# A minibinder against Peptoniphilus thiamine diphosphokinase

The target was thiamine diphosphokinase from Peptoniphilus.

Target sequence: MKKALLISGGRQVSKELIEKYLDRFIIIADGGARLLMKYGLRADILLGDLDSIGEEALTYIKEHEIEVKKFPAKKDFTDTELALSYLVDEEYKDIVILGALGTRLDHELANLMNLKKLYMKGIRAKIEDDYNEVIYVEEGFYDFEKTNKKYFSLINAGTSMNFTTKGLYYEVEDLEINSENPSRGVSNEMVGEKATIKINSGSAFIIQSRD

Starting binder sequence: MTEEQREKLAEVIERIGERRVEEAESGAEAASFRRFIEEAAEFARSPDAKPRQFPIRDPDGGDDVLEVLQ

Predicted structure:
Amino acid sequence: MKKALLISGGRQVSKELIEKYLDRFIIIADGGARLLMKYGLRADILLGDLDSIGEEALTYIKEHEIEVKKFPAKKDFTDTELALSYLVDEEYKDIVILGALGTRLDHELANLMNLKKLYMKGIRAKIEDDYNEVIYVEEGFYDFEKTNKKYFSLINAGTSMNFTTKGLYYEVEDLEINSENPSRGVSNEMVGEKATIKINSGSAFIIQSRD
Amino acid sequence: MTEEQREKLAEVIERIGERRVEEAESGAEAASFRRFIEEAAEFARSPDAKPRQFPIRDPDGGDDVLEVLQ
């Protein structure tokens, strides 16, 4: 299975987080190039408009032989979407997205909806930063191991959803979330080292987070 | 998926699930996870099942169900 890391231009993430994924194919959106230089990191491809990149970044790219792919700006596409489109066309099936949070709210929400788009294409994807990890799910069977992100939340992503949980502090069976109870699945916690979530119907974002 | 692919998916879920049960820290945890796996395998045999509905991790550090059915 082809695995990729996308670093976008949102809130900077720690070096330690990026190092978890250094064995992947690495693509950088334009705003993410500063992070390469700051941490001395490699990348395979830099996408975006280079007009806003400073002279030091261009020198770094040349010295490290990073392939630059310049795409024309498109009204209907963000830099993150252009990078994701490239990864989809190259048949990457597992994508980790960093730097997609902490932007303007409209960009952040659009980034979350790209998880649904990738899911519909059969691609495993997550958005992550030092405090958060987000995936999009539909009907199915999901298991999780405990992390340093103590809160565990399910957020309805459609009209309604129904789910069953085990291994969380507040366990539920066949709970429905809809417009009348949108926060019902927020701020749960794992009791032990493992939890299971069965999504019986509908769609959700599953978010692990910490302060 | 064909019927043969669905049966293969269910068998992989059961195999990975048995490895995960061996990791359990208590009899209650093992029993709960076993029931979860049994439900997942039963659903996987249904005509509407898709591989992405079963991202159950292989405890031996291998890829999950999605990689087995590529």
């Amino acid at each position: 299975m082809k695995k990729a890391l996308l670093i976008s231009g949102g809130r900077q993430v720690s070096k330690e987080l990026i190092e978890k994924y250094l064995d992947r194919f690495i693509i950088i959106a334009d705003g993410g190039a500063r992070l390469l230089m700051k941490y001395g990191l490699r990348a395979d491809i830099l996408l975006g408009d280079l007009d806003s990149i400073g002279e030091e970044a261009l020198t770094y790219i040349k010295e490290h032989e990073i392939e630059v792919k310049k795409f024309p700006a498109k009204k209907d596409f963000t830099d993150t979407e252009l990078a994701l489109s490239y990864l989809v066309d190259e048949e990457y099936k597992d994508i980790v997205i960093l730097g997609a949070l902490g932007t303007r709210l409209d960009h952040e929400l659009a980034n979350l909806m790209n998880l649904k788009k990738l899911y519909m294409k059969g691609i495993r994807a997550k958005i992550e930063d030092d405090y958060n990890e987000v995936i999009y799910v539909e009907e199915g069977f999901y298991d999780f191991e405990k992390t340093n992100k103590k809160y565990f939340s399910l957020i309805n992503a459609g009209t309604s959803m129904n789910f069953t949980t085990k291994g969380l502090y507040y366990e539920v069976e066949d709970l429905e979330i809809n417009s009348e109870n949108p926060s019902r699945g927020v701020s749960n916690e794992m009791v032990g080292e493992k939890a299971t979530i069965k999504i019986n119907s509908g769609s959700a974002f599953i978010i692990q987070s910490r302060d | 998926m064909t019927e043969e692919q669905r049966e293969k998916l269910a068998e992989v879920i059961e195999r990975i699930g048995e490895r995960r049960v061996e990791e359990a820290e208590s009899g209650a945890e093992a029993a709960s996870f076993r029931r979860f796996i049994e439900e997942a395998a039963e659903f996987a045999r249904s005509p509407d099942a898709k591989p992405r509905q079963f991202p159950i991790r292989d405890p031996d550090g291998g890829d999950d169900v999605l990689e087995v059915l590529q």

All structures and binding changes described here were computational predictions, and none was measured.

## The second helix and the following loop

The first mutant, A40L/Q53N, was a predicted loss for binding. In the starting binder, Ala40 of helix 2 lay against target Phe141, while Gln53 in the loop hydrogen-bonded to the backbone of target Glu139 and Phe141. The mutant could not be placed reliably on the target, so neither crowding by leucine nor the shorter reach of asparagine could be confirmed as the cause.

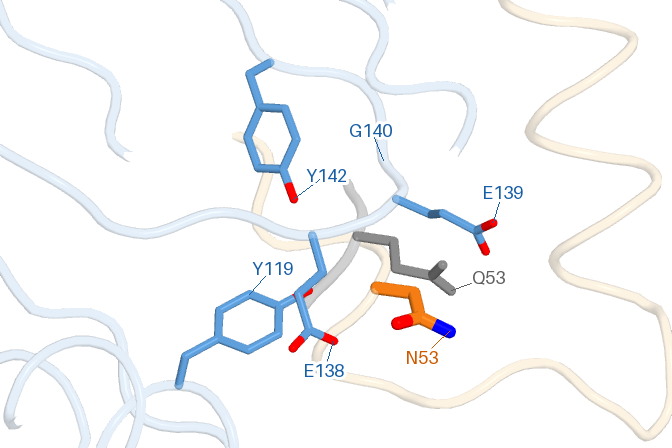
Q53N near target Tyr119, Glu139 and Gly140, with the old side chain gray, the new one orange and target residues blue. Throughout, dashed lines are the polar contacts of just the one model drawn; the discussion ignores those that don't recur across predictions.

Introducing Q53R/R57V decreased the predicted affinity. It replaced both Gln53 and the binder's Arg57, a loop residue hydrogen-bonded to the backbone of target Asp143. Again no dependable binding arrangement emerged, and the starting sequence remained the working design.

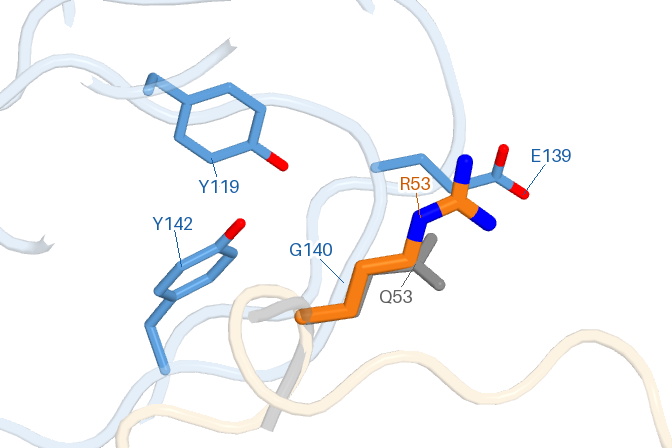
Q53R beside target Tyr119, Glu139, Gly140 and Tyr142.

With I37Y, binding was predicted to be better than in the working design. Ile37 of binder helix 2 had made no lasting contact, whereas tyrosine rested against target Asp143 and hydrogen-bonded to it. Its longer reach and hydroxyl group probably suited this polar spot. I37Y was carried forward.

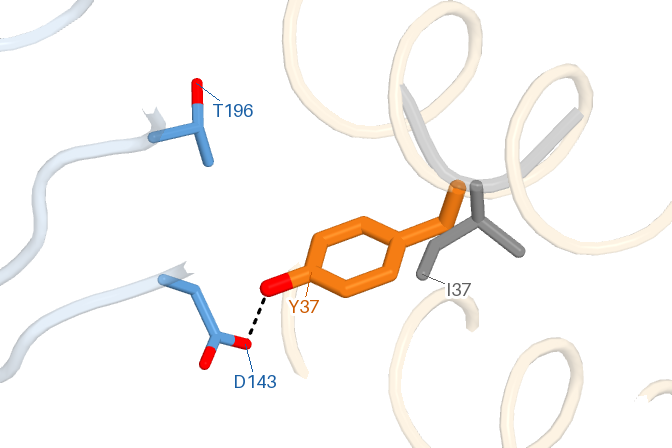
I37Y with target Asp143 and Thr196.

In the P55I/R57V mutant, the modelled interaction was greatly strengthened. In the working design, loop residues Pro55 and Arg57 had only grazed the target. Now Ile55 formed backbone hydrogen bonds with target Phe141 and Asp143 and leaned on target Tyr142, while Val57 bonded through its backbone to target Asp143 and touched target Glu145.

Proline lacks an amide hydrogen, and β-branched residues favor an extended chain, so the loop may have become better able to pair with the target's strand. The two contributions could not be separated, and both mutations were kept, although R57V had earlier belonged to a losing pair.

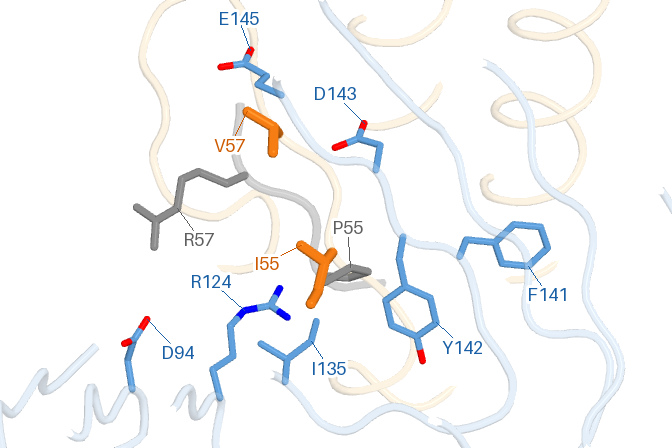
P55I/R57V among target Arg124, Phe141, Tyr142, Asp143 and Glu145.

The prediction placed Y37F/Q53R below the working design. Binder Arg53 kept the hydrogen bonds that glutamine had made, but Phe37, lacking a hydroxyl, lost the bond to target Asp143 and also the contact with target Thr196. That loss was a plausible cause, though Q53R had now appeared in two weaker mutants.

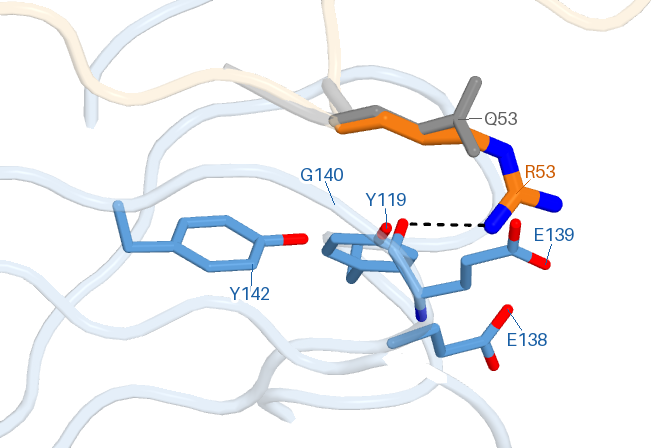
Q53R with target Tyr119, Glu138, Glu139 and Gly140.

F36L/E39D made little difference to predicted binding. In binder helix 2, Phe36 had touched target Phe141, Tyr142, Thr196 and Lys198; the binder now shifted, and leucine met target Thr164, Lys166 and Lys198. The shorter Asp39 lost glutamate's salt bridge to target Lys198 and its contact with Phe141. New contacts, including binder Tyr37 against target Phe141, may have compensated. Neither mutation was kept.

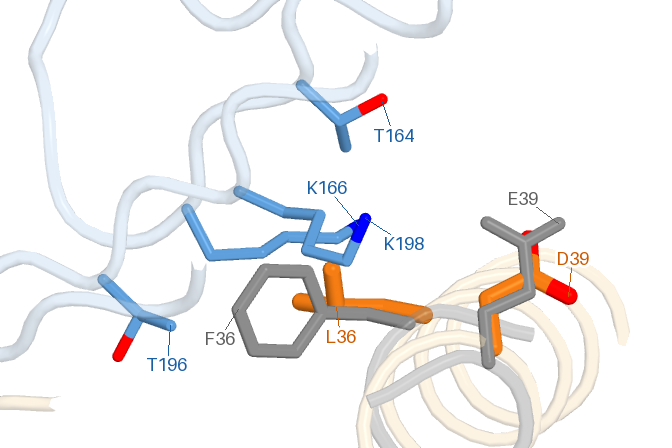
F36L/E39D near target Thr164, Lys166, Thr196 and Lys198, with the old binder superimposed on the new pose.

Introducing S32A/Q53L lowered the expected affinity. Ser32 of binder helix 2 had touched target Lys166, which alanine no longer did. In the loop, Leu53 merely brushed the target, without the hydrogen bonds to its Glu139 and Phe141. A nonpolar side chain probably suited this exposed backbone poorly, although either mutation could have contributed.

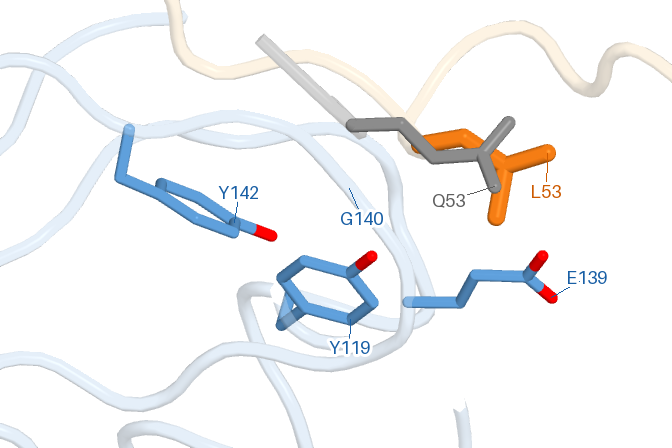
Q53L beside target Tyr119, Glu139, Gly140 and Tyr142.

For Y37R/I56M, computed binding was about equal to that of the working design. Binder Arg37 lost tyrosine's hold on target Asp143 and Thr196, and Met56 only skimmed target Phe141, where the loop's isoleucine had rested. A new salt bridge between binder Glu29 and target Lys194 may have helped offset these losses. The mutations were not adopted.

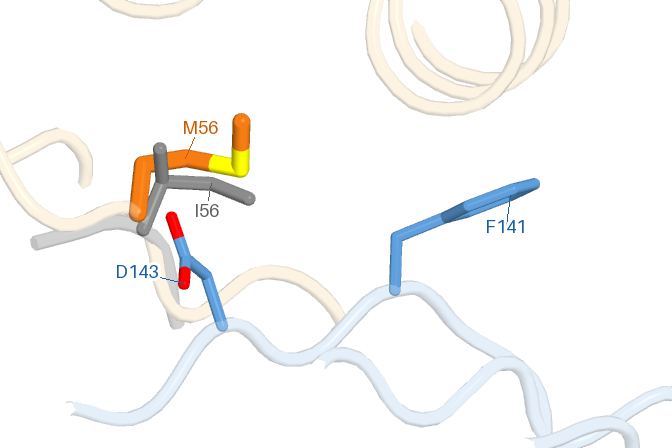
I56M next to target Phe141 and Asp143.

## Packing around target Phe141 and Tyr142

In the I55V mutant, the predicted interaction was weakened. Valine retained the loop's backbone bonds to target Phe141 and Asp143 and still touched target Tyr142, so the contacts did not explain the result. Being one carbon smaller, it may have filled the space less well.

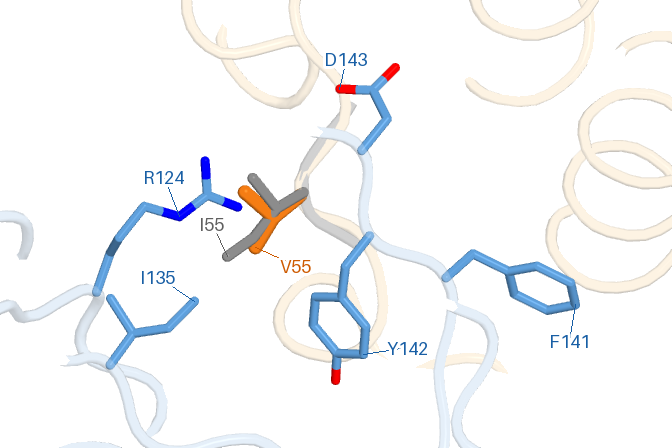
I55V among target Arg124, Ile135, Phe141, Tyr142 and Asp143.

F36N/F43V fell far below the working design in predicted binding. Both phenylalanines of binder helix 2 had pressed against target Phe141, and Phe36 had also reached target Tyr142, Thr196 and Lys198. No trustworthy complex was obtained. A polar asparagine and a small valine probably dismantled the aromatic cluster.

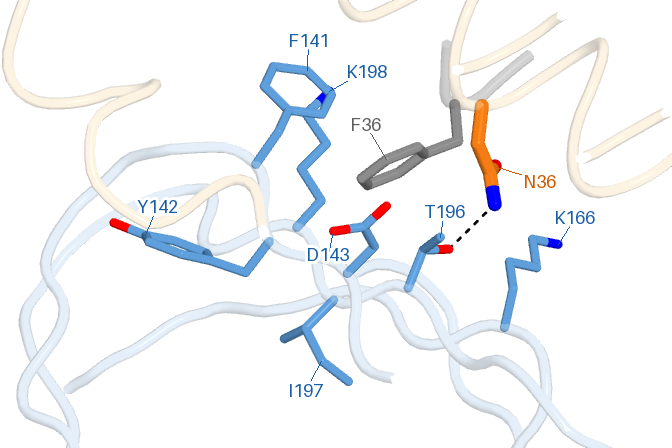
F36N near target Phe141, Tyr142, Thr196 and Lys198.

E23A/I55T amounted to a loss for modelled binding. Alanine removed the salt bridge from Glu23 of binder helix 1 to target Lys194, while Thr55 kept isoleucine's contacts with a smaller, more polar side chain. The binder also shifted, and its Arg20 lost salt bridges to target Asp143 and Glu145. Either mutation might have been responsible.

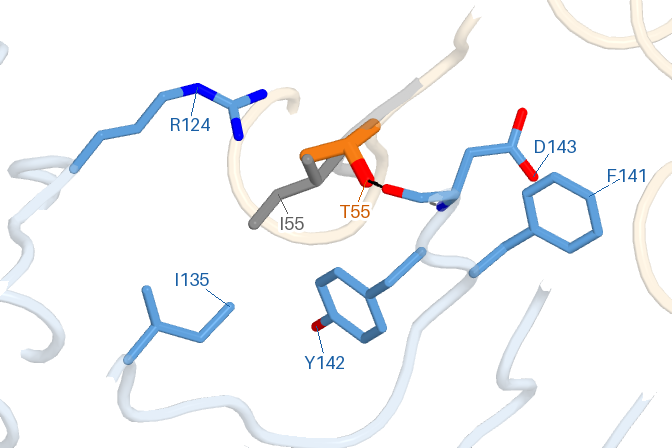
I55T with target Arg124, Ile135, Phe141, Tyr142 and Asp143.

Introducing I56R/E67Y sharply decreased the predicted affinity. Binder Ile56 had lain against target Phe141, and Glu67 of helix 3 had paired with target Lys3. The mutant's position on the target was uncertain, but bringing a charge into a hydrophobic cluster while removing a salt bridge offered a reasonable explanation.

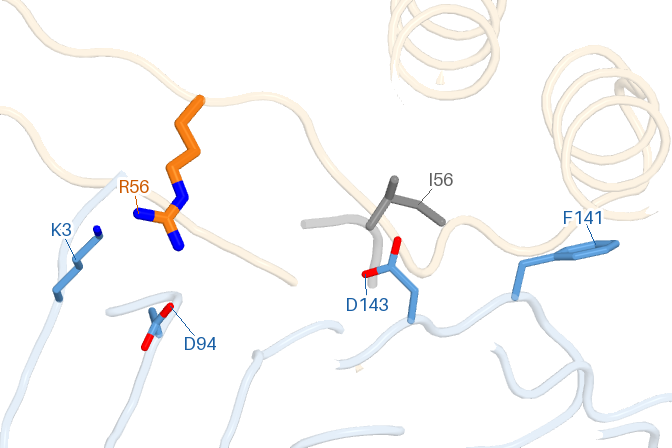
I56R near target Phe141 and Asp143, with the mutant superimposed on the earlier design's pose.

With A40G/I55V, binding was expected to be worse than in the working design. Binder Gly40 nearly lost touch with target Phe141, and binder Arg20 again gave up its salt bridges, although Val55 preserved the loop's contacts. Since I55V had been unfavorable alone, any added cost of glycine remained unclear.

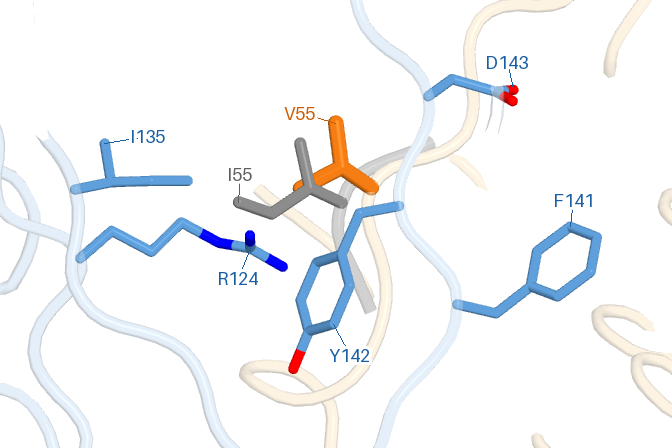
I55V beside target Ile135, Phe141, Tyr142 and Asp143.

## The aromatic cluster and its flank at target Arg124

In the A40M/L66Y mutant, the computed interaction was greatly weakened. Binder Met40 still touched target Phe141. Tyr66 in helix 3 kept leucine's contact with target Arg124, reached target Met1 and hydrogen-bonded to the backbone of target Gly122. Elsewhere, however, binder Arg20, Ser32 and Phe33 lost contact with target Glu145, Lys166 and Thr196, respectively. The larger side chains may have gained local contacts at the expense of the overall fit.

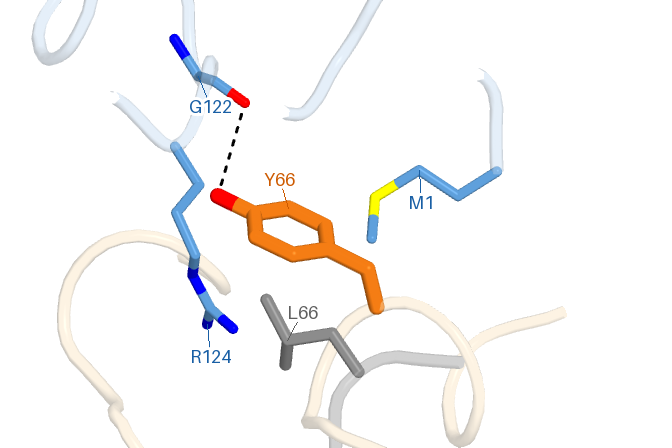
L66Y with target Met1, Gly122 and Arg124.

The prediction put E18R/I56F above the working design. Position 18 of binder helix 1 had no persistent target contact before or after. In the loop, Phe56 kept the contact with target Phe141 and extended to target Asp143. The broader ring seemed the likelier source of the gain, though neither mutation was tested alone. Both were carried forward.

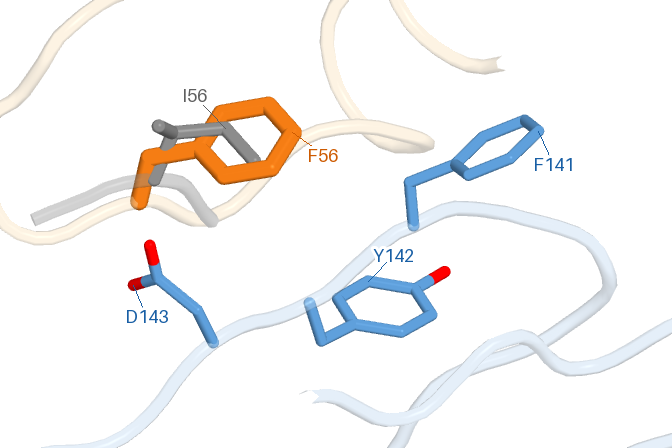
I56F beside target Phe141, Tyr142 and Asp143.

F33Y/F36W was a setback for predicted binding. In binder helix 2, Tyr33 stayed on target Thr196 but lost Lys194, while Trp36 exchanged target Lys198 for Asp143 and Ile197. Binder Ser32 also left target Lys166. The larger, more polar aromatics may have seated the helix less well.

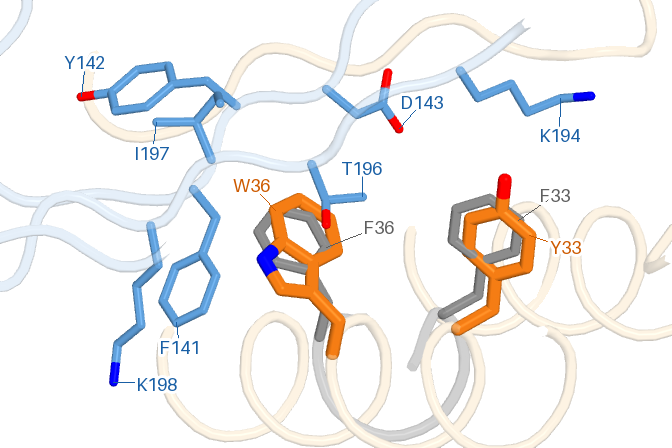
F33Y/F36W among target Phe141, Asp143, Lys194, Thr196, Ile197 and Lys198.

Introducing F54L/L66G greatly reduced the expected affinity. Binder Leu54 still touched target Phe141, but the loop's backbone bond from this position to target Arg124 disappeared. Gly66 had no side chain to lay against that arginine, and binder Asp64 lost its salt bridge to it. Together, the mutations appeared to undo the network around target Arg124.

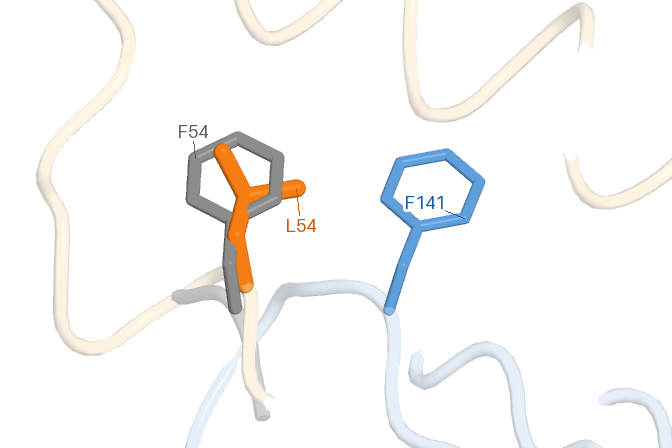
F54L next to target Phe141.

## The interface as a whole

The best design carried E18R/I37Y/P55I/I56F/R57V and was predicted to bind far better than the starting binder.

Final binder sequence: MTEEQREKLAEVIERIGRRRVEEAESGAEAASFRRFYEEAAEFARSPDAKPRQFIFVDPDGGDDVLEVLQ

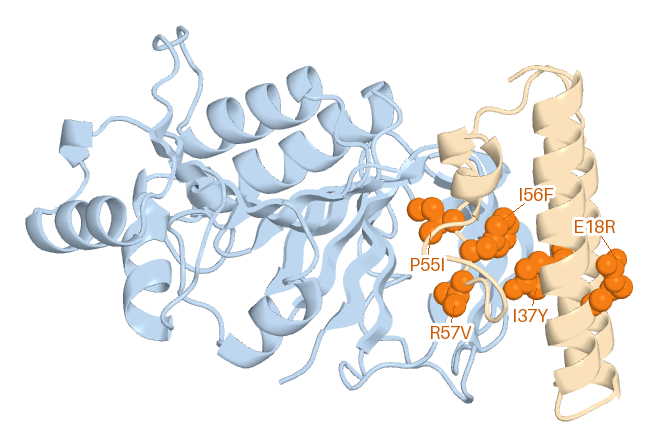
The final complex, with the target pale blue, the binder pale orange and side chains that differ from the start as orange spheres.

The predictions favored a binder loop that paired its backbone with the target strand at Phe141 and Asp143. The preferred loop had glutamine at 53, isoleucine rather than valine at 55, phenylalanine at 56 and valine at 57. Around target Phe141, the favored arrangement added phenylalanines at binder positions 36, 43 and 54 and a small alanine at 40.

At the margins, the predictions favored tyrosine at binder position 37 for hydrogen bonding to target Asp143. The best design also retained binder Arg20, Glu23 and Glu39 opposite complementary charges, and binder Phe54, Asp64 and Leu66 around target Arg124.

The largest predicted losses all came from paired mutations, so they argued against combinations: small or polar residues at binder positions 36 and 43, a charge at 56 with loss of the acid at 67, added bulk at 40 and 66, and smaller side chains at 54 and 66.